Designing a minibinder against a bacterial glutaredoxin domain-containing protein

The target is a glutaredoxin domain-containing protein from bacteria.

Target sequence: MKKVKIYTTTTCPYCRMEKDFLDSKKVQYEEVLIDHDTKAAQEMMNLSGQLGVPFTSVTDENGKEATILGFDKREIAYQIGISVD

Starting binder: GVEVAVLYNKKKRKAGVVLRTRSRRLIRRVRRLLERYGLSIRPFFPEERQAKYAGPRRLPDGSLFVEFASDKRLYSEEEVERIARELAEVVRSN

Predicted complex (target, then binder):
């Protein structure tokens, strides 16, 4: 069972697109807003050295973490283990 | 209010600044300071990095949110501490 965490902002069309995709695949995820949470912004910096949303963290059952910057549908689907269709 | 954070990844030596404020004057002053350290307003969405210069984004509550970063420059802890001190003074004096 993989853990999916999405870093977003309150006004973000690409974040909406990613959430719509994940919702359509019934993927469970945690959403964290960085424009009202500077701790969350620091978490993104720690994980990637970059800022920008959407930013997705996928943690597998072994605790291994993969990160995806932007709504890269193919890479997000690959890391989660779902189809892009 | 005003929220500002200087963000640092020590391992990668990458730095950024996030700022949320209702003051365009503060944004201009912060930009002038951060340009001296090679930090510029960056596209807020990765999908738009190749298109245009980025600016502050208006949030639903009426505040403005802006991100400053550098693609190429690496920062030491000492530089980041200096940036943080100078940034705090600009915010305090606004």
């Amino acid at each position: 069972m993989k853990k999916v965490k999405i870093y977003t902002t309150t006004t973000c069309p690409y974040c909406r697109m990613e959430k719509d995709f994940l919702d359509s695949k019934k993927v469970q995820y945690e959403e964290v807003l960085i424009d009202h949470d500077t701790k969350a912004a620091q978490e993104m910096m720690n994980l990637s050295g970059q800022l920008g949303v959407p930013f997705t963290s996928v943690t597998d059952e072994n605790g291994k973490e993969a990160t995806i910057l932007g709504f890269d549908k193919r890479e997000i689907a690959y890391q989660i283990g779902i189809s892009v269709d | 209010g005003v929220e500002v954070a200087v963000l640092y990844n020590k391992k990668k030596r990458k730095a950024g600044v996030v700022l949320r404020t209702r003051s365009r004057r503060l944004i201009r002053r912060v930009r002038r300071l951060l340009e001296r350290y090679g930090l510029s307003i960056r596209p807020f969405f990765p999908e738009e990095r190749q298109a245009k210069y980025a600016g502050p984004r208006r949030l639903p509550d009426g505040s403005l949110f802006v991100e400053f970063a550098s693609d190429k420059r690496l920062y030491s802890e000492e530089e980041v501490e200096r940036i943080a001190r100078e940034l705090a003074e600009v915010v305090r004096s606004n």

Every structure and binding outcome here is a prediction from a computed model of the interface, not a measurement.

1. Binder Leu7, on the first strand, rests against target Ala41, Gln42, Met45 and Leu51. What does the larger ring of Leu7→Trp do here? Result: The mutation is predicted to be strongly deleterious. The variant cannot be placed reliably on the target, perhaps because the indole is too bulky for this patch.

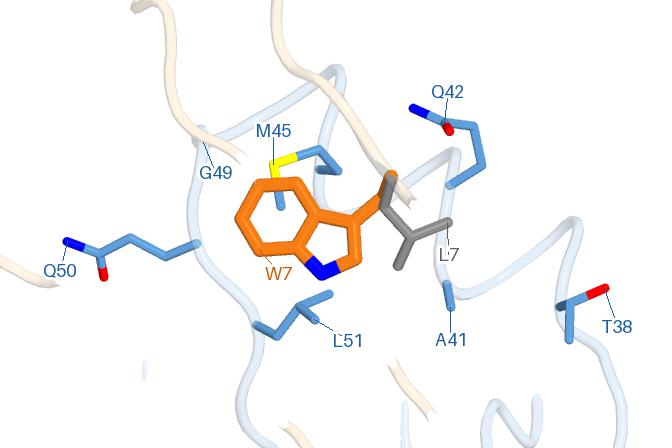
Leu7→Trp laid onto the baseline pose near target Ala41, Gln42, Met45 and Leu51, with the old side chain gray, the new one orange and target residues blue. These views use one predicted model apiece and draw its polar contacts as dashes; a bond that most other predictions lack is treated as absent in the text.

2. On the same strand, binder Asn9 hydrogen-bonds to the backbone of target Met45 and Asn46 and touches Met45 and Gly49. How does Asn9→Gln, the same amide on a longer arm, compare? Result: It is predicted to be strongly deleterious, and no dependable pose emerges. Backbone hydrogen bonds need precise geometry, so the extra carbon may push the amide out of position.

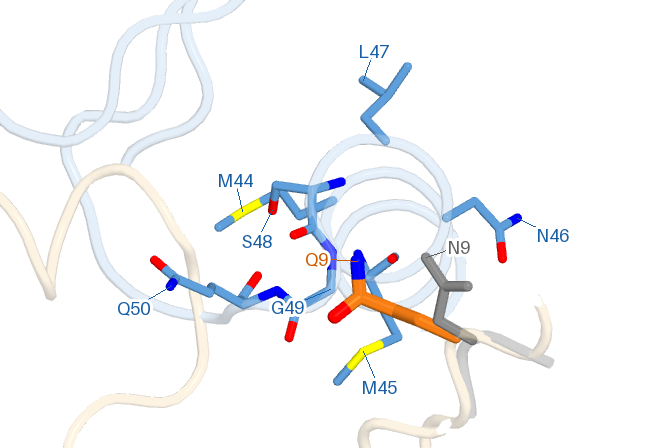
Asn9→Gln laid onto the baseline pose, beside target Met45, Asn46 and Gly49.

3. Leu7→Met keeps the binder side chain hydrophobic but removes its branch. Can it take leucine's place against target Ala41, Gln42, Met45 and Leu51? Result: This variant is predicted to be strongly deleterious, with its placement uncertain. Together with the tryptophan variant, it suggests that the site depends on leucine's shape as well as its hydrophobicity.

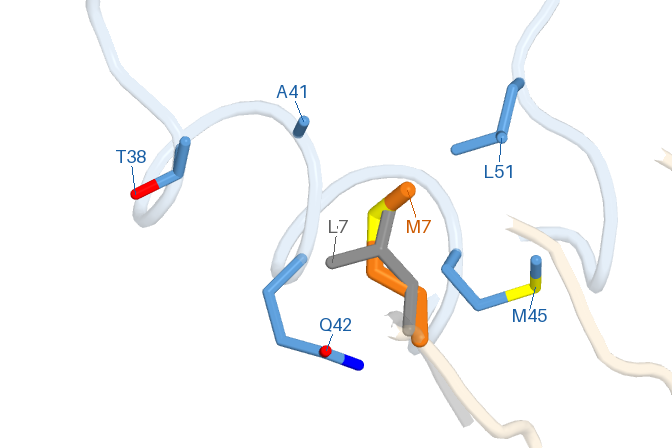
Leu7→Met with target Thr38, Ala41, Gln42, Met45 and Leu51.

4. Binder Arg20, on the second strand, hydrogen-bonds to the backbone of target Asp35 and leans on His36. What follows from Arg20→His? Result: The change is predicted to be deleterious. Histidine still meets target His36, and binder Arg57 gains a contact with target Thr9, but the bond to Asp35 disappears. The shorter side chain probably cannot reach that backbone.

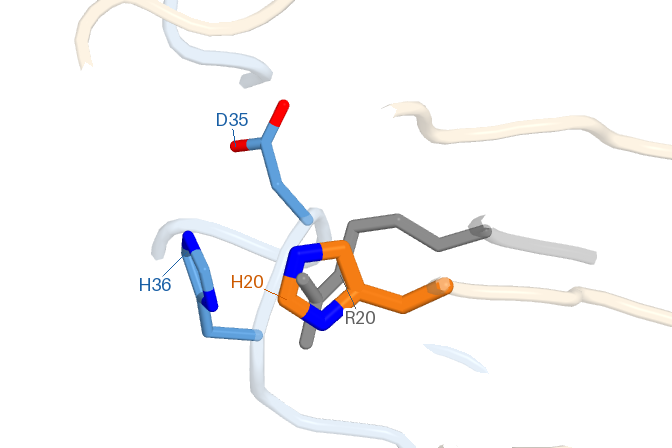
Arg20→His with target Asp35 and His36.

5. Binder Phe65, on the fourth strand, lies against target Asp35. What happens when Phe65→Asp exchanges the ring for a small acid? Result: The exchange is predicted to be strongly deleterious. There is no trustworthy pose to inspect, but lost packing and repulsion from target Asp35 are both plausible causes.

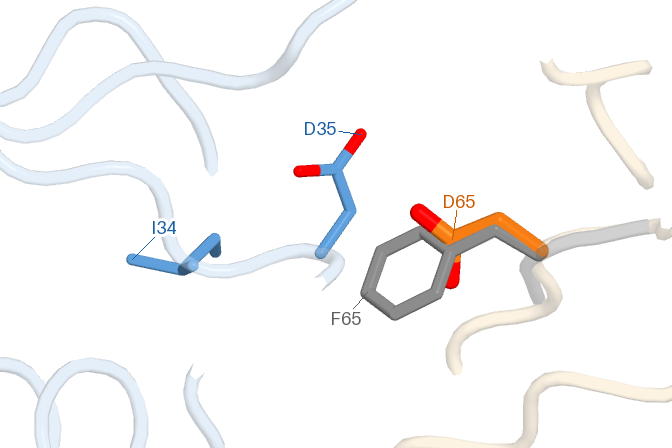
Phe65→Asp laid onto the baseline pose, beside target Ile34 and Asp35.

6. Binder Leu59, on the third strand, also touches target Asp35. How does the aromatic replacement Leu59→Phe fare? Result: It is predicted to be deleterious. The ring reaches target Thr10, Asp35 and His36, but the binder shifts: its Phe44 leaves target Thr9, and its Phe45 leaves target Cys12 and Pro13. The local gain seems to come at the expense of the loop carrying those phenylalanines.

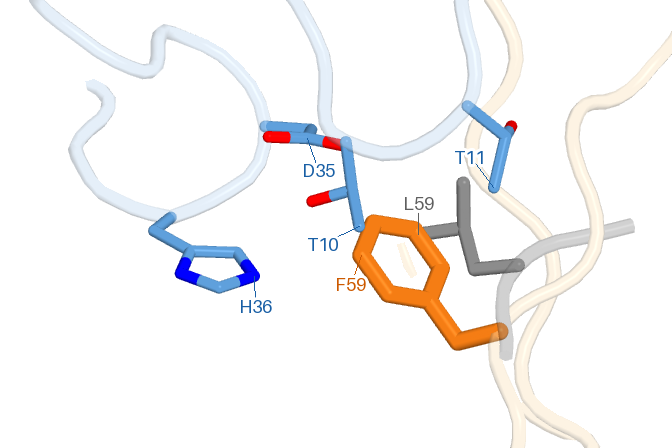
Leu59→Phe with target Thr10, Thr11, Asp35 and His36.

7. Binder Ala5, on the first strand, touches target Thr38, while binder Phe65 meets target Asp35. What comes of enlarging both with Ala5→Leu/Phe65→Trp? Result: The pair is predicted to be deleterious, and the model settles on no reliable arrangement. Crowding is possible at either site, but the effects of the two mutations cannot be separated.

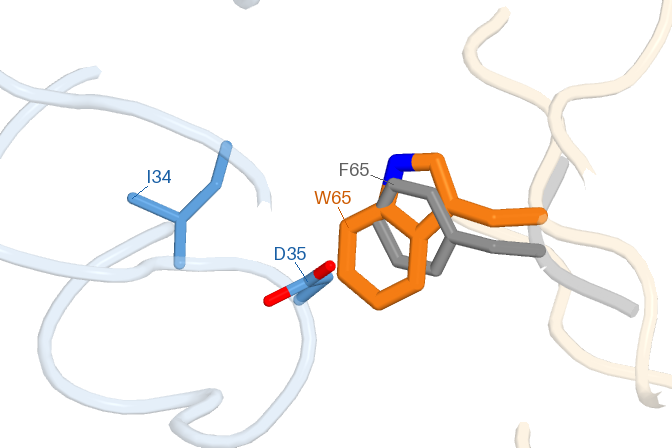
Phe65→Trp with target Ile34 and Asp35.

8. Binder Phe44, in a loop, contacts target Thr9 and Val53, and binder Arg57, on the third strand, only grazes target Thr11. What is the effect of Phe44→Pro/Arg57→Gln? Result: This variant is predicted to be beneficial and becomes the baseline. Pro44 forms a backbone-to-backbone hydrogen bond with target Val53, and Gln57 hydrogen-bonds to target Thr9 and Thr11. Binder Val18 also gains target Ala41, and binder Phe65 gains target Thr9 and Ile34. Proline may set the loop's shape while glutamine suits the polar threonines, though neither can be credited alone.

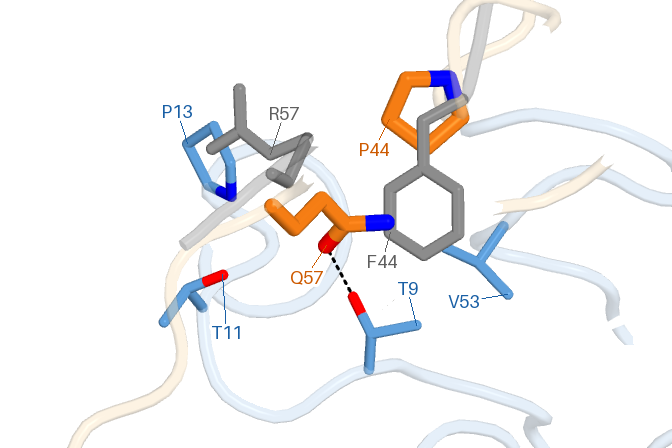
Phe44→Pro/Arg57→Gln with target Thr9, Thr11, Pro13 and Val53.

9. Next in that loop, binder Phe45 covers target Cys12, Pro13, Tyr14 and Val53, and binder Pro46 meets target Gly52, Val53, Leu69 and Gly70. Do other hydrophobic residues, Phe45→Leu/Pro46→Val, serve as well? Result: Together they are predicted to be deleterious. Leu45 only brushes target Val53, and Val46 has no lasting contact. The loop may need the broad aromatic face, the rigidity of proline, or both.

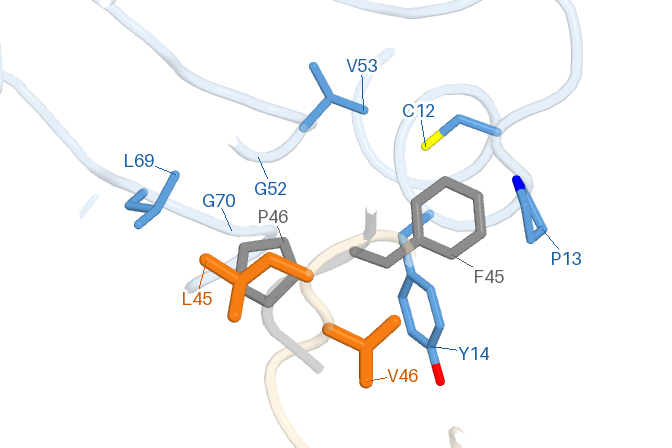
Phe45→Leu/Pro46→Val with target Cys12, Pro13, Tyr14, Val53 and Leu69.

10. Binder Leu7 sits against target Ala41, Gln42, Met45 and Leu51, and binder Pro44 bonds through its backbone to target Val53. How do the charges introduced by Leu7→Lys/Pro44→Asp affect the design? Result: They are predicted to be strongly deleterious, leaving the binding pose unresolved. A charge on a largely nonpolar patch could be responsible, as could a looser loop.

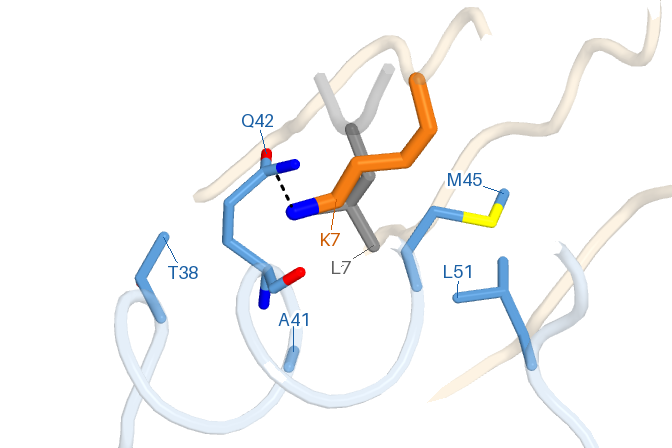
Leu7→Lys with target Ala41, Gln42, Met45 and Leu51.

11. In the current baseline, binder Phe65 touches target Thr9 and Ile34 as well as Asp35. Does Phe65→Asp behave differently in this setting? Result: Again it is predicted to be strongly deleterious. Asp65 keeps only a glancing contact with target Asp35, while binder Val18 loses target Ala41 and binder Pro60 loses target Thr10. The ring appears to support packing beyond its own site, which a small acid facing another acid is unlikely to do.

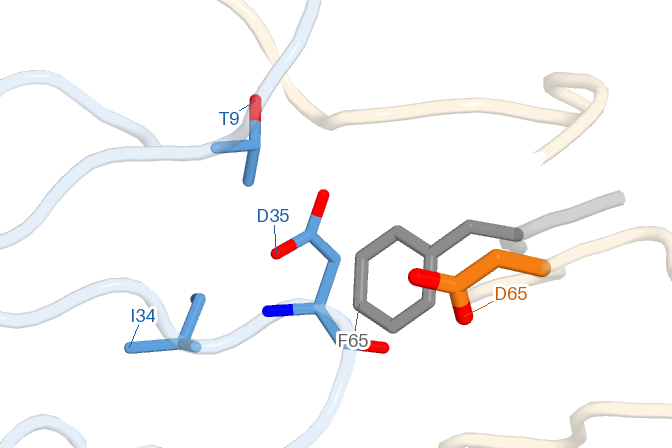
Phe65→Asp with target Thr9, Ile34 and Asp35.

12. Binder Glu67, on the fourth strand, rests on target Leu51. What does removing its charge with Glu67→Met do? Result: The mutation is predicted to be beneficial and joins the baseline. Met67 keeps the contact with Leu51 and adds target Gly52. A nonpolar side chain is probably a better neighbor for leucine than a carboxylate, which is costly to shield from water.

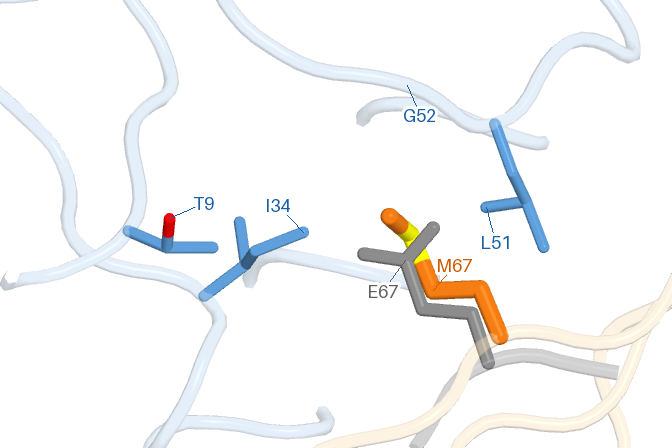
Glu67→Met with target Thr9, Ile34, Leu51 and Gly52.

13. Binder Lys14, on the second strand, touches target Gly49. Does Lys14→Arg, which preserves the positive charge, make a difference? Result: The swap is predicted to be neutral, so the baseline keeps lysine. Arginine makes the same contact with Gly49, suggesting that either long, flexible, basic side chain can fill the role.

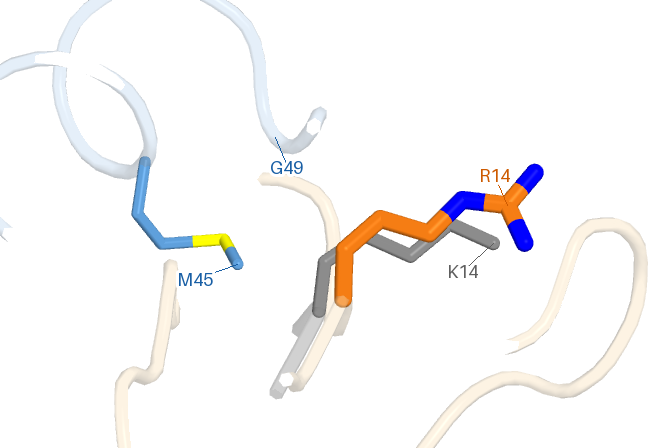
Lys14→Arg with target Met45 and Gly49.

14. Binder Gly16, on the same strand, is only just in contact with target Met45 and Leu51. What happens when Gly16→Gln gives it a side chain? Result: The addition is predicted to be strongly deleterious. Gln16 packs against target Leu51, and binder Lys12 gains a hydrogen bond to the backbone of target Ser48. However, binder Val18 loses target Ala41, and binder Phe65 loses target Thr9 and Ile34. Glycine may leave the room that lets the sheet sit close to the target.

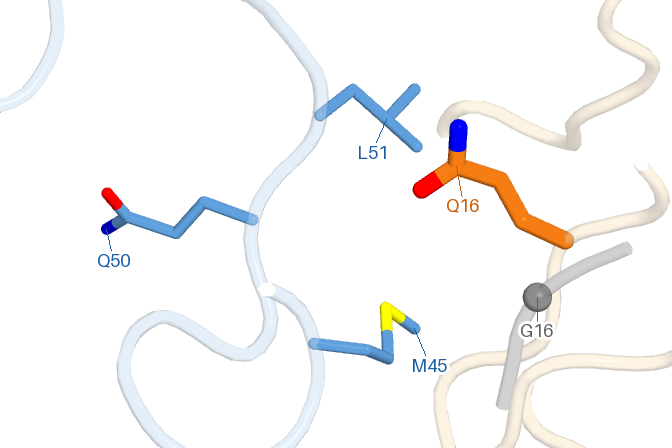
Gly16→Gln with target Met45, Gln50 and Leu51.

15. Binder Leu7 contacts target Ala41, Gln42, Met45 and Leu51, and binder Phe45 contacts target Cys12, Pro13, Tyr14 and Val53. How does Leu7→Ile/Phe45→Trp, which keeps each in its chemical family, compare? Result: The variant is predicted to be strongly deleterious. Ile7 loses Leu51 and Trp45 loses Val53, though their other partners remain. Binder Lys12 gains a bond to the backbone of target Ser48, but binder Asn9, Val18 and Pro60 part from target Asn46, Ala41 and Thr11, respectively. Exact shape seems to matter at one or both mutated sites.

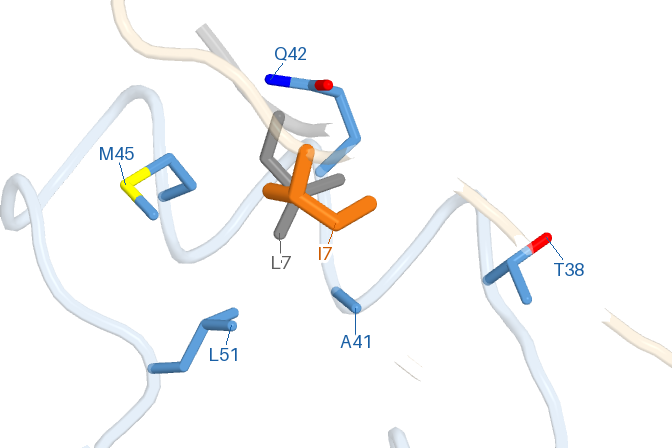
Leu7→Ile with target Ala41, Gln42, Met45 and Leu51.

16. Binder Ile41 lies in a loop and makes no consistent contact with the target. Does trimming it with Ile41→Ala matter? Result: The mutation is predicted to be beneficial and is carried into the baseline. Binder Ala41 has no regular partner on the target either, but target Gly52 now touches binder Pro46 instead of binder Met67. These contacts do not explain the gain, although the loop may settle differently.

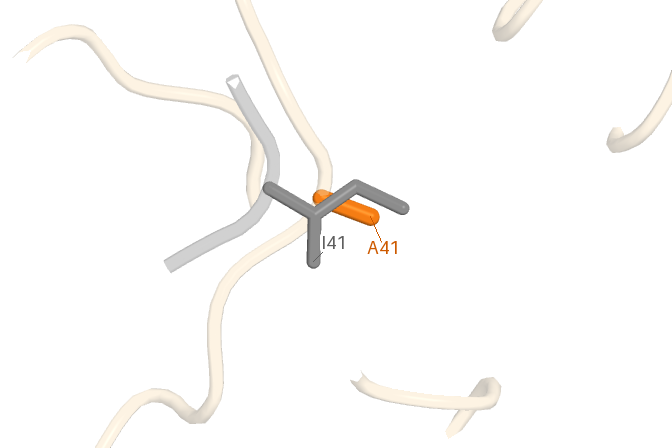
Ile41→Ala in the binder, with no target residue near enough to be drawn.

17. Binder Pro60, in the loop after the third strand, sits against target Thr10 and Thr11. How does the polar replacement Pro60→Asn suit these threonines? Result: It is predicted to be strongly deleterious. Asn60 holds no stable contact with the target, despite its capacity for hydrogen bonds. Proline's ring probably both shapes the turn and supplies the packing surface.

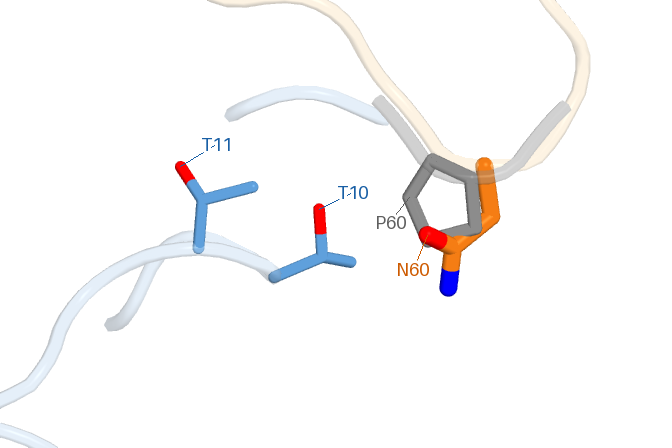
Pro60→Asn with target Thr10 and Thr11.

18. Binder loop residue Glu48 hydrogen-bonds to and lies against target Tyr14, and binder Met67 touches target Leu51. What does Glu48→Leu/Met67→Ile change? Result: The combination is predicted to be neutral and is not carried forward. Leu48 still touches Tyr14 without the hydrogen bond, Ile67 still touches Leu51, and binder Pro60 loses target Thr11. Packing may suffice at both sites, though opposing effects could also cancel.

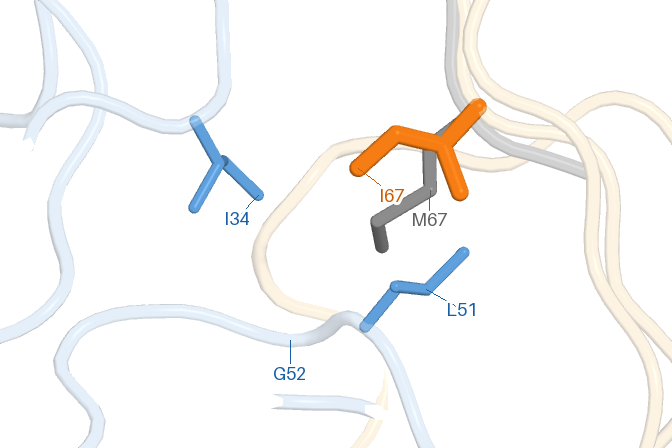
Met67→Ile with target Ile34, Leu51 and Gly52.

19. Binder Lys14 reaches target Gly49 with a long, charged side chain. What happens with the branched, nonpolar replacement Lys14→Ile? Result: This mutation is predicted to be strongly deleterious. Ile14 makes no sustained contact, and binder Leu7 and Asn9 both lose target Met45, including the hydrogen bond from Asn9. Binder Ala15, Val18 and Pro44 pick up packing with target Met45, Thr38 and Val53, respectively, without making up the difference. Since arginine is tolerated, reach or positive charge is probably what this position needs.

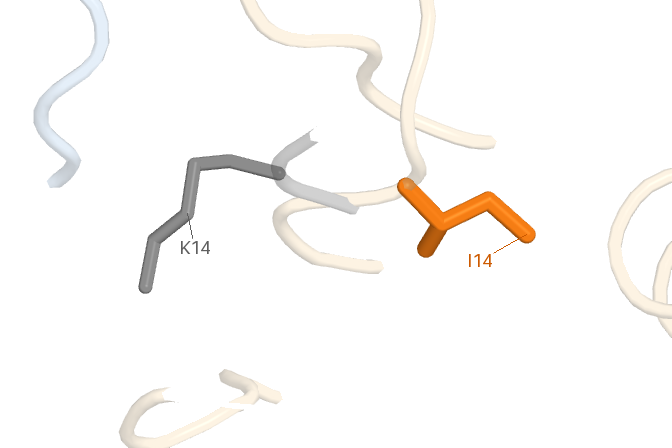
Lys14→Ile, with the baseline binder laid onto the variant's pose and no target residue near enough to be drawn.

The best design overall comes from variant 16 and carries Ile41→Ala/Phe44→Pro/Arg57→Gln/Glu67→Met. It is predicted to bind far better than the starting binder, and its interface is modeled with confidence.

Final binder: GVEVAVLYNKKKRKAGVVLRTRSRRLIRRVRRLLERYGLSARPPFPEERQAKYAGPQRLPDGSLFVMFASDKRLYSEEEVERIARELAEVVRSN

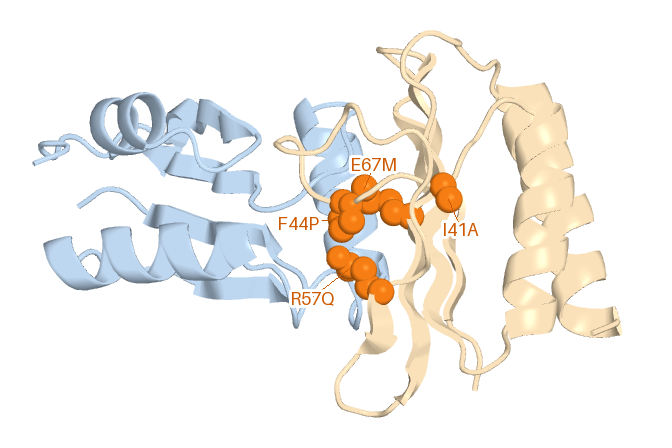
The final complex, with the target pale blue, the binder pale orange and the side chains that differ from the start shown as orange spheres.

Against the target surface from Ala41 to Leu51, the predictions favor a close fit by the binder's first two strands. That means leucine at position 7, asparagine at 9 to bond with the target backbone, glycine at 16, and a long basic residue, lysine or arginine, at 14. Beside target Leu51, they prefer methionine to glutamate at binder position 67, where isoleucine may also serve.

Around target Cys12, Pro13, Tyr14 and Val53, they favor a binder loop of Pro44, Phe45 and Pro46, with a small alanine at 41 just ahead of it. Near target Thr9 to Thr11 and Ile34 to His36, they favor hydrogen bonds from binder Gln57 and Arg20, and packing from binder Leu59, Pro60 and Phe65. The evidence for positions 44, 45, 46 and 57 comes only from paired mutations.

The predictions argue against adding bulk at binder positions 7, 16 or 59, placing an acid at 65 beside target Asp35, and shortening the reach of 14 or 20. They also discourage Leu7→Met and Asn9→Gln, which suggests that this target needs a side chain of suitable length and shape as much as one of suitable chemistry.